# Two helices on a zinc-ribbon protein: a study in side-chain choice

A tryptophan in one of the target's helices is the most distinctive residue of this site. Its side chain offers a broad aromatic face and a single polar N-H, so a partner can pack against it, hydrogen-bond to it, or do both. The target is a zinc ribbon domain-containing protein from an unclassified Anabaena, and the binder is a 94-residue minibinder. Every structure here is modelled, and every verdict on binding is a prediction computed from the modelled interface, not a measurement.

Target sequence: MNFLFVGWLIGLIPGLTAYKKGRNFLNWWMYGHLLFIVAFPHALLLKETENSLINRGILKNCPYCAEVVKKEAKVCKHCGNQLN

Starting binder sequence: SHKAFVLAHAIIHAVFQPIGIKEDERKIERLKDLAEDFKEEAKEEEKKNPKKAKKLKEDIKEIEEVIKDLEADVKTMKIVAKISVIIHIALLLA

Computed backbone of the complex, before any changes:
């Protein structure tokens, strides 16, 4: 019982590491508690994803739906809201 | 009780892991659409403003690199999902 619960907590380490780099938390958490010895080094080697594009000024997040759009976009094509 | 915990854990993985994979696949599709928008703009600007077209092509490379990284994540997660099924079946049989 307790070792399954501890496994779920250990999965948080690769899950949060990958999440900081823009990866899917749920997938990396599940990867981490099943195969931690592989998952944690793999998560450490990940590159930034969408945050890299936003930081370089290529894309921006819509403040209403959080989807990525062009930096110059005036309307989010995902939710339809006006952007400045 | 052990078998009940293993079964519940297996169901959680079977339900939630495809959801995460699908979210990544949607993100890849959106980034591919954005890359195509940039490609069309670069084609239009190539004669009018070569400097802007060059910057757009550099931006396309950045977007495509992120797409490649996310596609690798999806591949990895599909393999992990198969391993999860095998591990949970083995635990239920033990």
């Amino acid at each position: 019982m307790n070792f399954l619960f501890v496994g779920w907590l250990i999965g948080l380490i690769p899950g949060l590491t990958a999440y900081k780099k823009g990866r899917n938390f749920l997938n990396w958490w599940m990867y981490g508690h099943l195969l931690f010895i592989v998952a944690f080094p793999h998560a450490l080697l990940l590159k930034e994803t969408e945050n890299s594009l936003i930081n370089r000024g290529i894309l921006k997040n819509c403040p209403y739906c959080a989807e990525v759009v062009k930096k110059e976009a005036k309307v989010c094509k995902h939710c339809g809201n006006q952007l400045n | 009780s052990h078998k009940a915990f293993v079964l519940a854990h297996a169901i959680i993985h079977a339900v939630f892991q495809p959801i995460g994979i699908k979210e990544d696949e949607r993100k890849i599709e959106r980034l591919k659409d954005l890359a195509e928008d940039f490609k069309e703009e670069a084609k239009e600007e190539e004669k009018k403003n070569p400097k802007k077209a060059k910057k757009l092509k550099e931006d396309i490379k950045e977007i495509e690199e992120v797409i490649k990284d996310l596609e690798a994540d999806v591949k990895t997660m599909k393999i992990v999902a198969k391993i999860s099924v095998i591990i949970h079946i083995a635990l239920l049989l033990a």

The tryptophan is the target's Trp28. Around it lie greasy residues (Leu26, Met30, Tyr31, Leu34) and charged ones (Arg23, Glu50, Arg56, Glu67, Lys70). The binder meets them with two helices. Helix 1 runs past Met30 and Asn27 toward Glu50 and the strand residues Leu59 and Val68. Helix 2 covers Ile58, Leu53, Arg23, Trp28 and Tyr31. Each variant below is built on the best design so far.

## Gln17 to Asn

Gln17, on helix 1 of the binder, packs on the target's Met30. The mutation shortens the side chain and keeps its amide. In comparison to the best design so far, the binder carrying Asn17 shows no predicted change in affinity, and the starting design stays in place. Asn17 still packs on Met30, probably because the two side chains share the same chemistry and differ little in size.

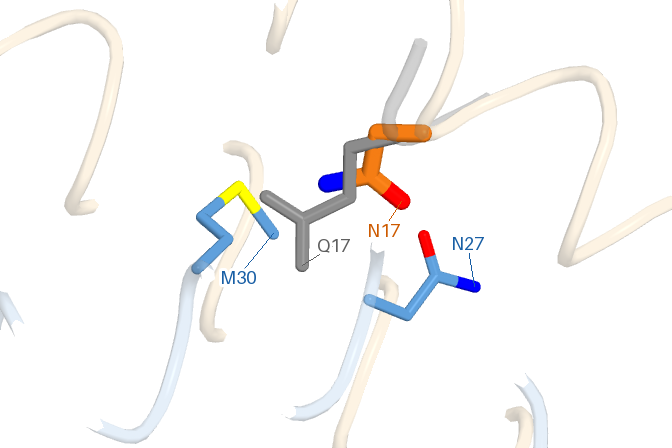
Gln17 to Asn beside the target's Asn27 and Met30; the old side chain is gray, the new one orange and the target's residues blue. In every panel, a dashed line is a polar contact in that particular model; the discussion ignores those that don't recur across predictions.

## Phe5 to Glu

Phe5, near the start of helix 1, packs on the target's Leu4. The mutation swaps an aromatic ring for a negative charge. The predicted effect of Phe5 to Glu on binding is positive, and the variant becomes the best design so far. Glu5 still packs on Leu4. Elsewhere, the binder's Gln17 and the backbone of its Ile21 now hydrogen-bond to Asn27. Nothing at position 5 itself explains the gain.

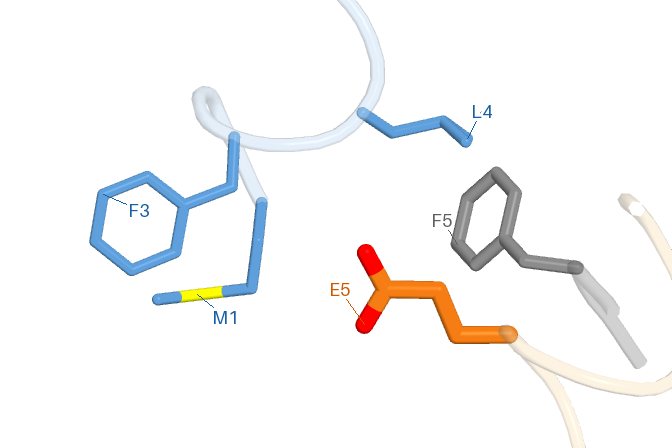
Phe5 to Glu near the target's Met1, Phe3 and Leu4.

## Gly20 to Met

Gly20 has no side chain, and its backbone hydrogen-bonds to the target's Asn27. Met adds a long, greasy side chain. Following this mutation, binding to the target is predicted to be reduced, so Gly20 stays. Met20 packs on Asn24 and Leu26, while the backbone bond to Asn27 disappears, along with those from Gln17 and Ile21 to Asn27 and from Glu23 to Asn24. The added bulk probably disturbs this close, polar contact.

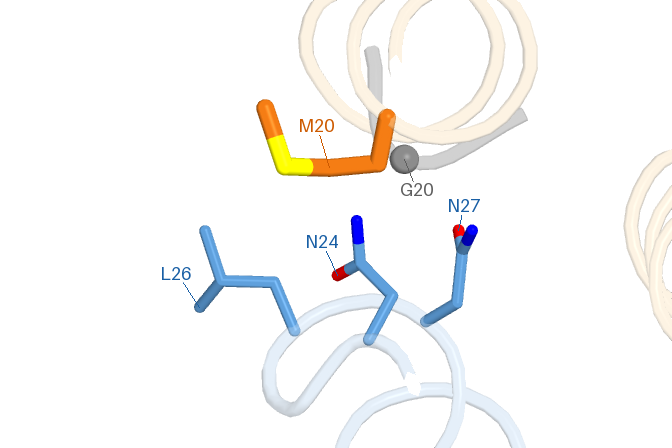
Gly20 to Met facing the target's Asn24, Leu26 and Asn27.

## Lys27 to Arg

Lys27, on helix 1, hydrogen-bonds through its side chain to the backbone of the target's Gly22 and packs on Glu50. Arg keeps the positive charge. For this variant, binding to the target probably improves, by the model's estimate, and Arg27 is carried forward. It keeps the bond to Gly22 and forms a salt bridge with Glu50. That added charge pairing is a likely reason for the gain.

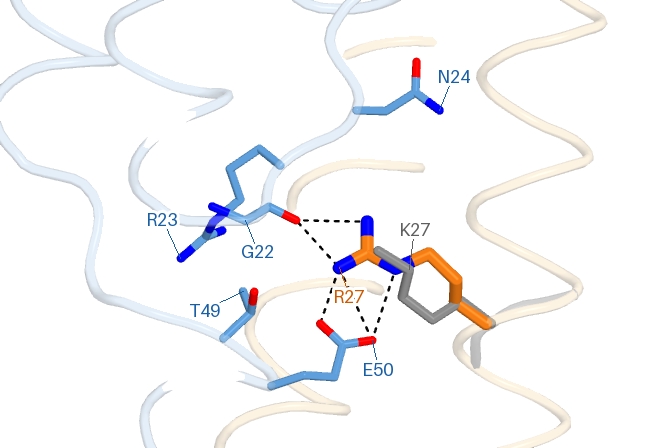
Lys27 to Arg among the target's Gly22, Arg23, Asn24, Thr49 and Glu50.

## His9 to Asn

His9 packs on the target's Leu4, Trp8 and His33. Asn is smaller and not aromatic. Set against the best design so far, the Asn9 variant is predicted to be equivalent, and His9 stays for now. Asn9 gives up the packing and hydrogen-bonds to Trp8. One polar contact may roughly repay the lost surface. On helix 2, Asp69 also trades a salt bridge with Arg23 for one with Lys47.

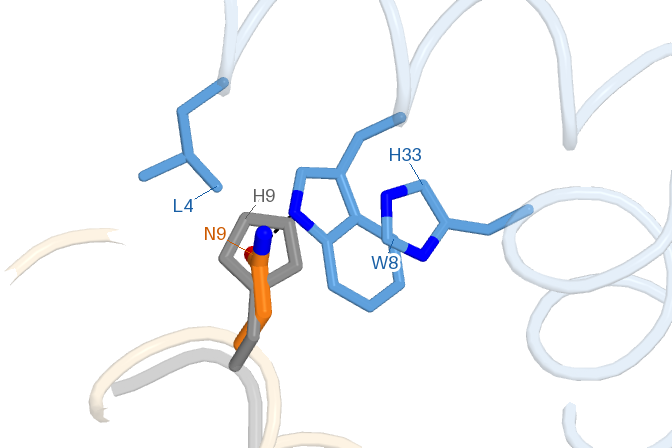
His9 to Asn near the target's Leu4, Trp8 and His33.

## Gly20 to Gln, Asp73 to Asn and Met77 to Tyr

Three mutations come together. Gly20 offers its backbone to Asn27; Asp73, on helix 2, forms a salt bridge with Arg23; Met77 packs on Asn27, Trp28 and Tyr31. In comparison to the best design so far, the binder carrying all three shows a large predicted loss of affinity, and it is set aside. The model places none of the new side chains reliably, so their contacts cannot be read. Asn73 does lack the charge that pairs with Arg23, but the loss cannot be divided among the three.

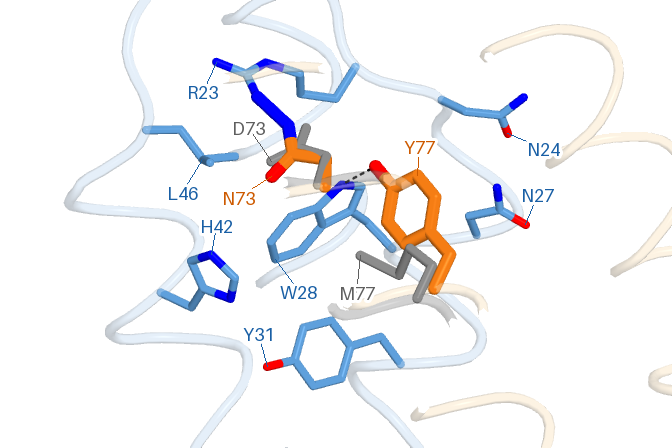
Met77 to Tyr and Asp73 to Asn around the target's Arg23, Asn24, Asn27, Trp28, Tyr31, His42 and Leu46.

## Ile12 to Val, Arg27 to Gln and Asp33 to Ala

Ile12 packs on the target's Trp8 and Met30. Arg27 holds Gly22 and Glu50, and Asp33 has only a marginal contact with Lys77. The predicted effect of the three mutations on binding is negative, so none is kept. Val12 retains Trp8 alone, Gln27 loses both of its partners, and Ala33 touches nothing steadily. A neutral Gln cannot form a salt bridge with Glu50, which may account for part of the loss.

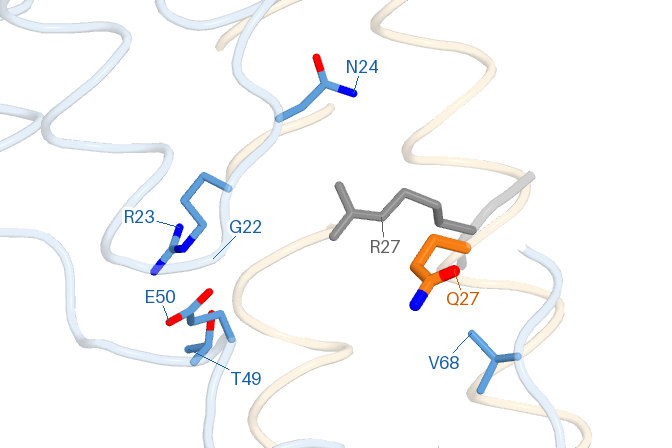
Arg27 to Gln among the target's Gly22, Arg23, Asn24, Thr49, Glu50 and Val68.

## Leu34 to Ile

Leu34, on helix 1, packs on the target's Leu59 and Val69. Ile has the same number of atoms in a different branching pattern. Following this mutation, binding to the target is predicted to be unaltered, and Leu34 stays. Ile34 packs on Leu59 and Val68. A greasy side chain of equal size probably serves this greasy patch equally well.

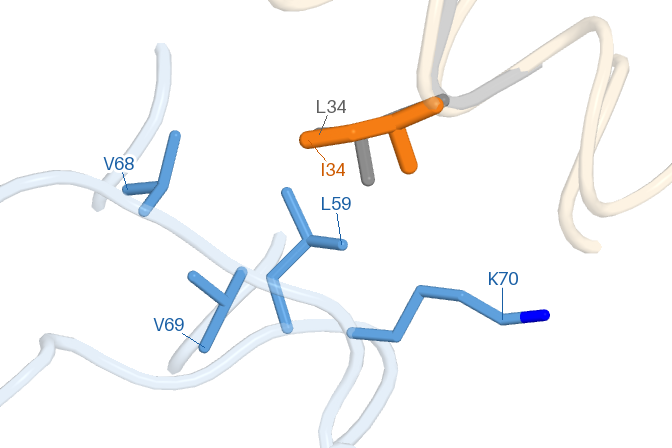
Leu34 to Ile against the target's Leu59, Val68, Val69 and Lys70.

## Arg27 to Lys, Glu62 to Asp and Met77 to Gln

Arg27 binds Gly22 and Glu50; Glu62, on helix 2, forms a salt bridge with Arg56 and packs on Ile58; Met77 covers Asn27, Trp28 and Tyr31. For the variant with all three changes, binding to the target probably deteriorates, according to the prediction, and the best design stands. Lys27 keeps Gly22 but only packs on Glu50. Asp62 keeps both of its contacts. Gln77 keeps only Asn27, perhaps because a polar amide suits the aromatic pair less well. The set does not show which change matters most.

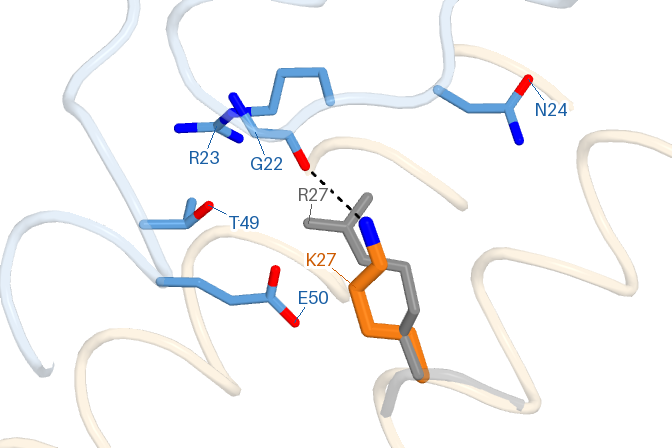
Arg27 to Lys among the target's Gly22, Arg23, Asn24, Thr49 and Glu50.

## Glu23 to Leu

Glu23, on helix 1, hydrogen-bonds to the target's Asn24. Leu is similar in length and has no polar group. Set against the best design so far, the Leu23 variant is predicted to be worse, and Glu23 stays. Leu23 makes only glancing contact with Asn24. Its side chain cannot hydrogen-bond, a likely reason for the loss.

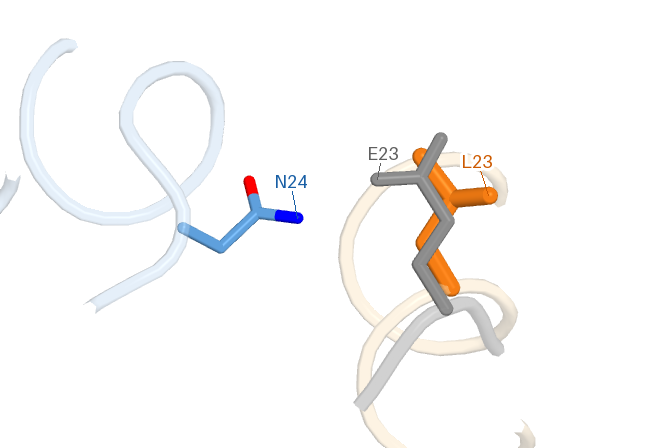
Glu23 to Leu beside the target's Asn24.

## Glu23 to Val, Leu34 to Ala and Asp73 to Glu

Glu23 hydrogen-bonds to Asn24, Leu34 packs on Leu59 and Val69, and Asp73 pairs with Arg23. In comparison to the best design so far, the binder with these three mutations shows a predicted loss of affinity, and it is dropped. Val23 and Ala34 hardly reach the target. Glu73 keeps its salt bridge and adds a hydrogen bond to Trp28. The small Ala34 probably leaves the greasy patch poorly covered, though the shares of the loss remain unknown.

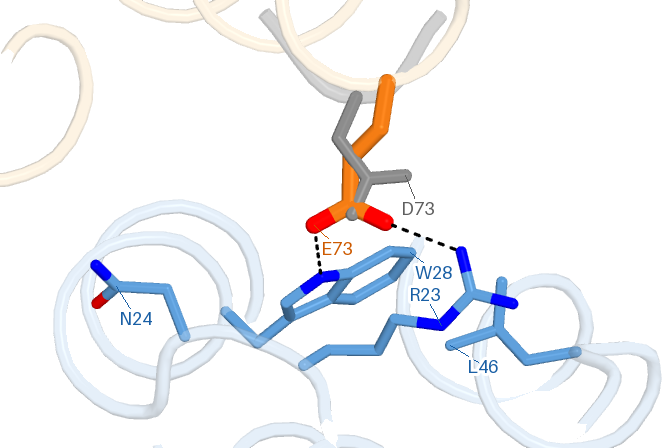
Asp73 to Glu near the target's Arg23, Asn24, Trp28 and Leu46.

## Gly20 to Tyr

Here Gly20, with its backbone bond to Asn27, receives a large aromatic side chain. The predicted effect of Gly20 to Tyr on binding is negative, and Gly20 remains. Tyr20 packs on Asn24 and Leu26, as Met20 does, and the backbone bond is again lost. Ile12 also loses Trp8 and Met30. Size again looks like the likely problem.

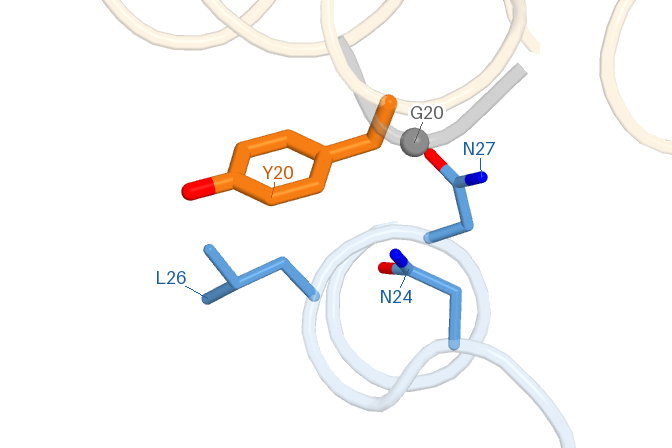
Gly20 to Tyr facing the target's Asn24, Leu26 and Asn27.

## Arg27 to Trp

Arg27 reaches the backbone of Gly22 and the charge of Glu50. Trp is large, aromatic and uncharged. Following this mutation, binding to the target is predicted to be reduced, so Arg27 stays. Trp27 packs on Glu50 and Val68, without the hydrogen bond or the salt bridge. Extra surface probably does not make up for the missing charge.

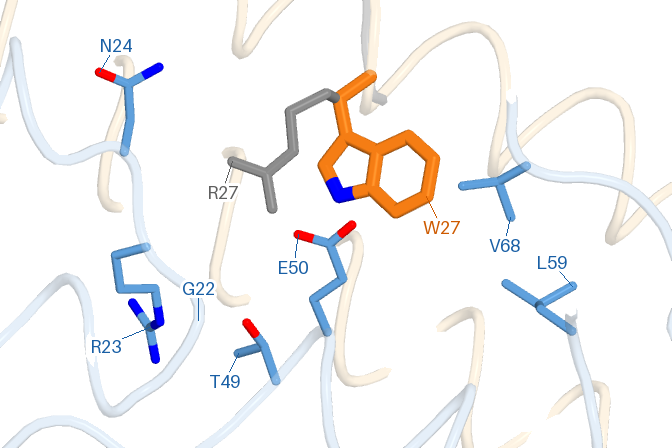
Arg27 to Trp among the target's Gly22, Arg23, Asn24, Thr49, Glu50, Leu59 and Val68.

## Ile19 to Val, Asp59 to Phe and Ile87 to Leu

Ile19 grazes the target's Leu26, Asp59 packs on Ile58, and Ile87, near the end of helix 2, packs on Leu34. For this triple variant, binding to the target probably deteriorates, again as a prediction, and the best design is unchanged. Val19 packs on Leu26 and Phe59 still packs on Ile58, while Leu87 loses steady contact. That lost packing may contribute, but the mutations are not separated.

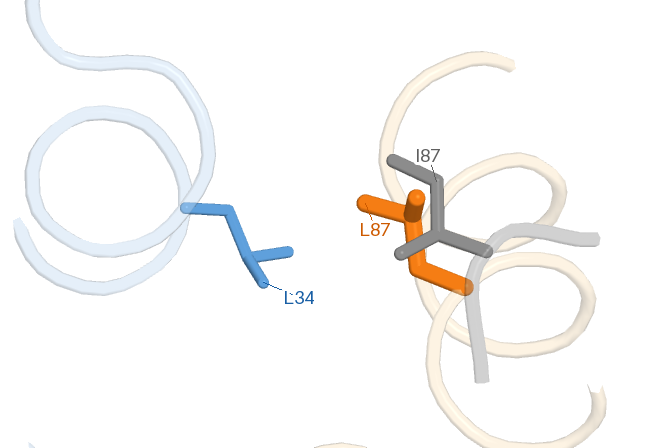
Ile87 to Leu beside the target's Leu34.

## His9 to Asn, Arg30 to His and Glu62 to Asp

His9 packs on Leu4, Trp8 and His33. Arg30, on helix 1, forms a salt bridge with Glu67 and packs on His78. Glu62 pairs with Arg56 and packs on Ile58. Set against the best design so far, the variant with all three changes is predicted to be far better, and it takes over that role. Asn9 hydrogen-bonds to Trp8 and packs on it. His30 hydrogen-bonds to Glu67 and, through its side chain, to the backbone of Val68. Asp62 keeps both contacts. Asn9 alone is predicted to be neutral, so His30's added polar contact may matter, though no variant isolates it.

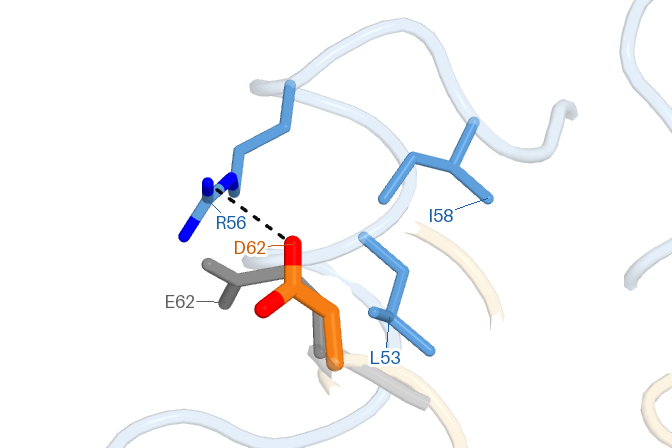
Glu62 to Asp near the target's Leu53, Arg56 and Ile58.

## Ile12 to Phe, Arg26 to Lys and Val80 to Ile

Ile12 packs on Trp8 and Met30, Arg26 has no steady target contact, and Val80, on helix 2, packs on Tyr31. In comparison to the best design so far, the binder carrying these mutations shows a predicted loss of affinity, and it is not kept. Phe12 adds Leu26 to its contacts, and Ile80 keeps Tyr31. Meanwhile His13 loses packing on His33 and Leu34, and Ile21 loses its backbone bond to Asn27. The larger Phe12 may crowd its neighbors, but the set leaves this open.

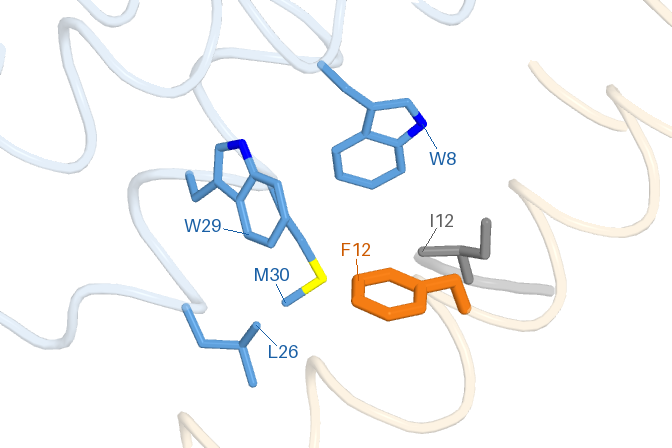
Ile12 to Phe against the target's Trp8, Leu26, Trp29 and Met30.

## Ile83 to Tyr

Ile83, late in helix 2, packs on the target's Leu34 and Leu35. Tyr is larger and carries a hydroxyl. The predicted effect of Ile83 to Tyr on binding is neutral, and Ile83 stays. Tyr83 only brushes both leucines, and Glu5 loses Leu4. The contacts do not explain why this costs nothing.

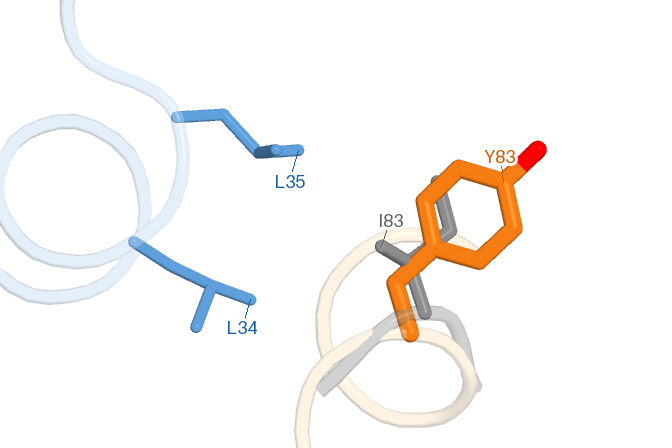
Ile83 to Tyr beside the target's Leu34 and Leu35.

## The final design

The overall best is the triple variant with Asn9, His30 and Asp62, which also carries Glu5 and Arg27. It is predicted to bind far better than the starting design.

Final binder sequence: SHKAEVLANAIIHAVFQPIGIKEDERRIEHLKDLAEDFKEEAKEEEKKNPKKAKKLKEDIKDIEEVIKDLEADVKTMKIVAKISVIIHIALLLA

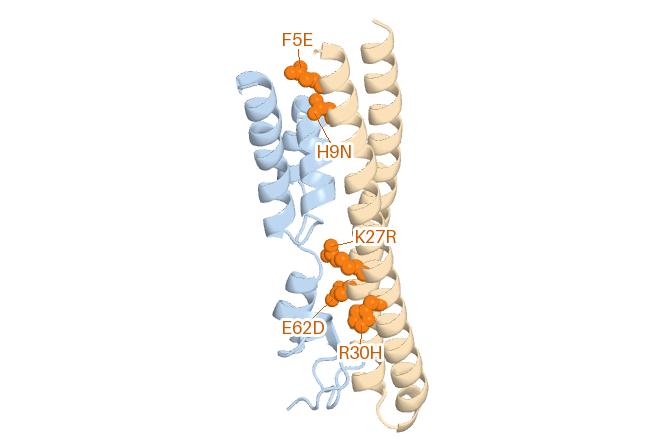
The whole final complex, with the target in pale blue, the binder in pale orange and the side chains that differ from the start as orange spheres.

## What this target wants from a binder

The predictions favor a binder that matches charges at the edges and keeps the center greasy. Position 27 gives the clearest lesson: Arg, which reaches both Gly22 and Glu50, is preferred to Lys and to Trp, and Gln appears only in a losing set. Position 20 wants Gly, since Met and Tyr each cost predicted binding and the backbone bond to Asn27. Position 23 favors Glu over Leu, although its bond to Asn24 is absent from the final model.

Against Leu59 and the neighboring valines, position 34 accepts Leu or Ile; Ala is seen only in a losing set. Positions 12 and 77 hold Ile and Met against Trp8, Met30, Trp28 and Tyr31, and their replacements appear only in losing combinations. The same is true of Asp73, which faces Arg23, so these are cautious preferences. Asp62 keeps the pairing with Arg56, and His30 is promising but untested alone.

Some positions are forgiving: 9 takes His or Asn, 17 takes Gln or Asn, and 83 takes Ile or Tyr. At position 5, Glu is favored over Phe for reasons the contacts do not show. What to avoid is bulk at Gly20 and the loss of positive charge opposite Glu50.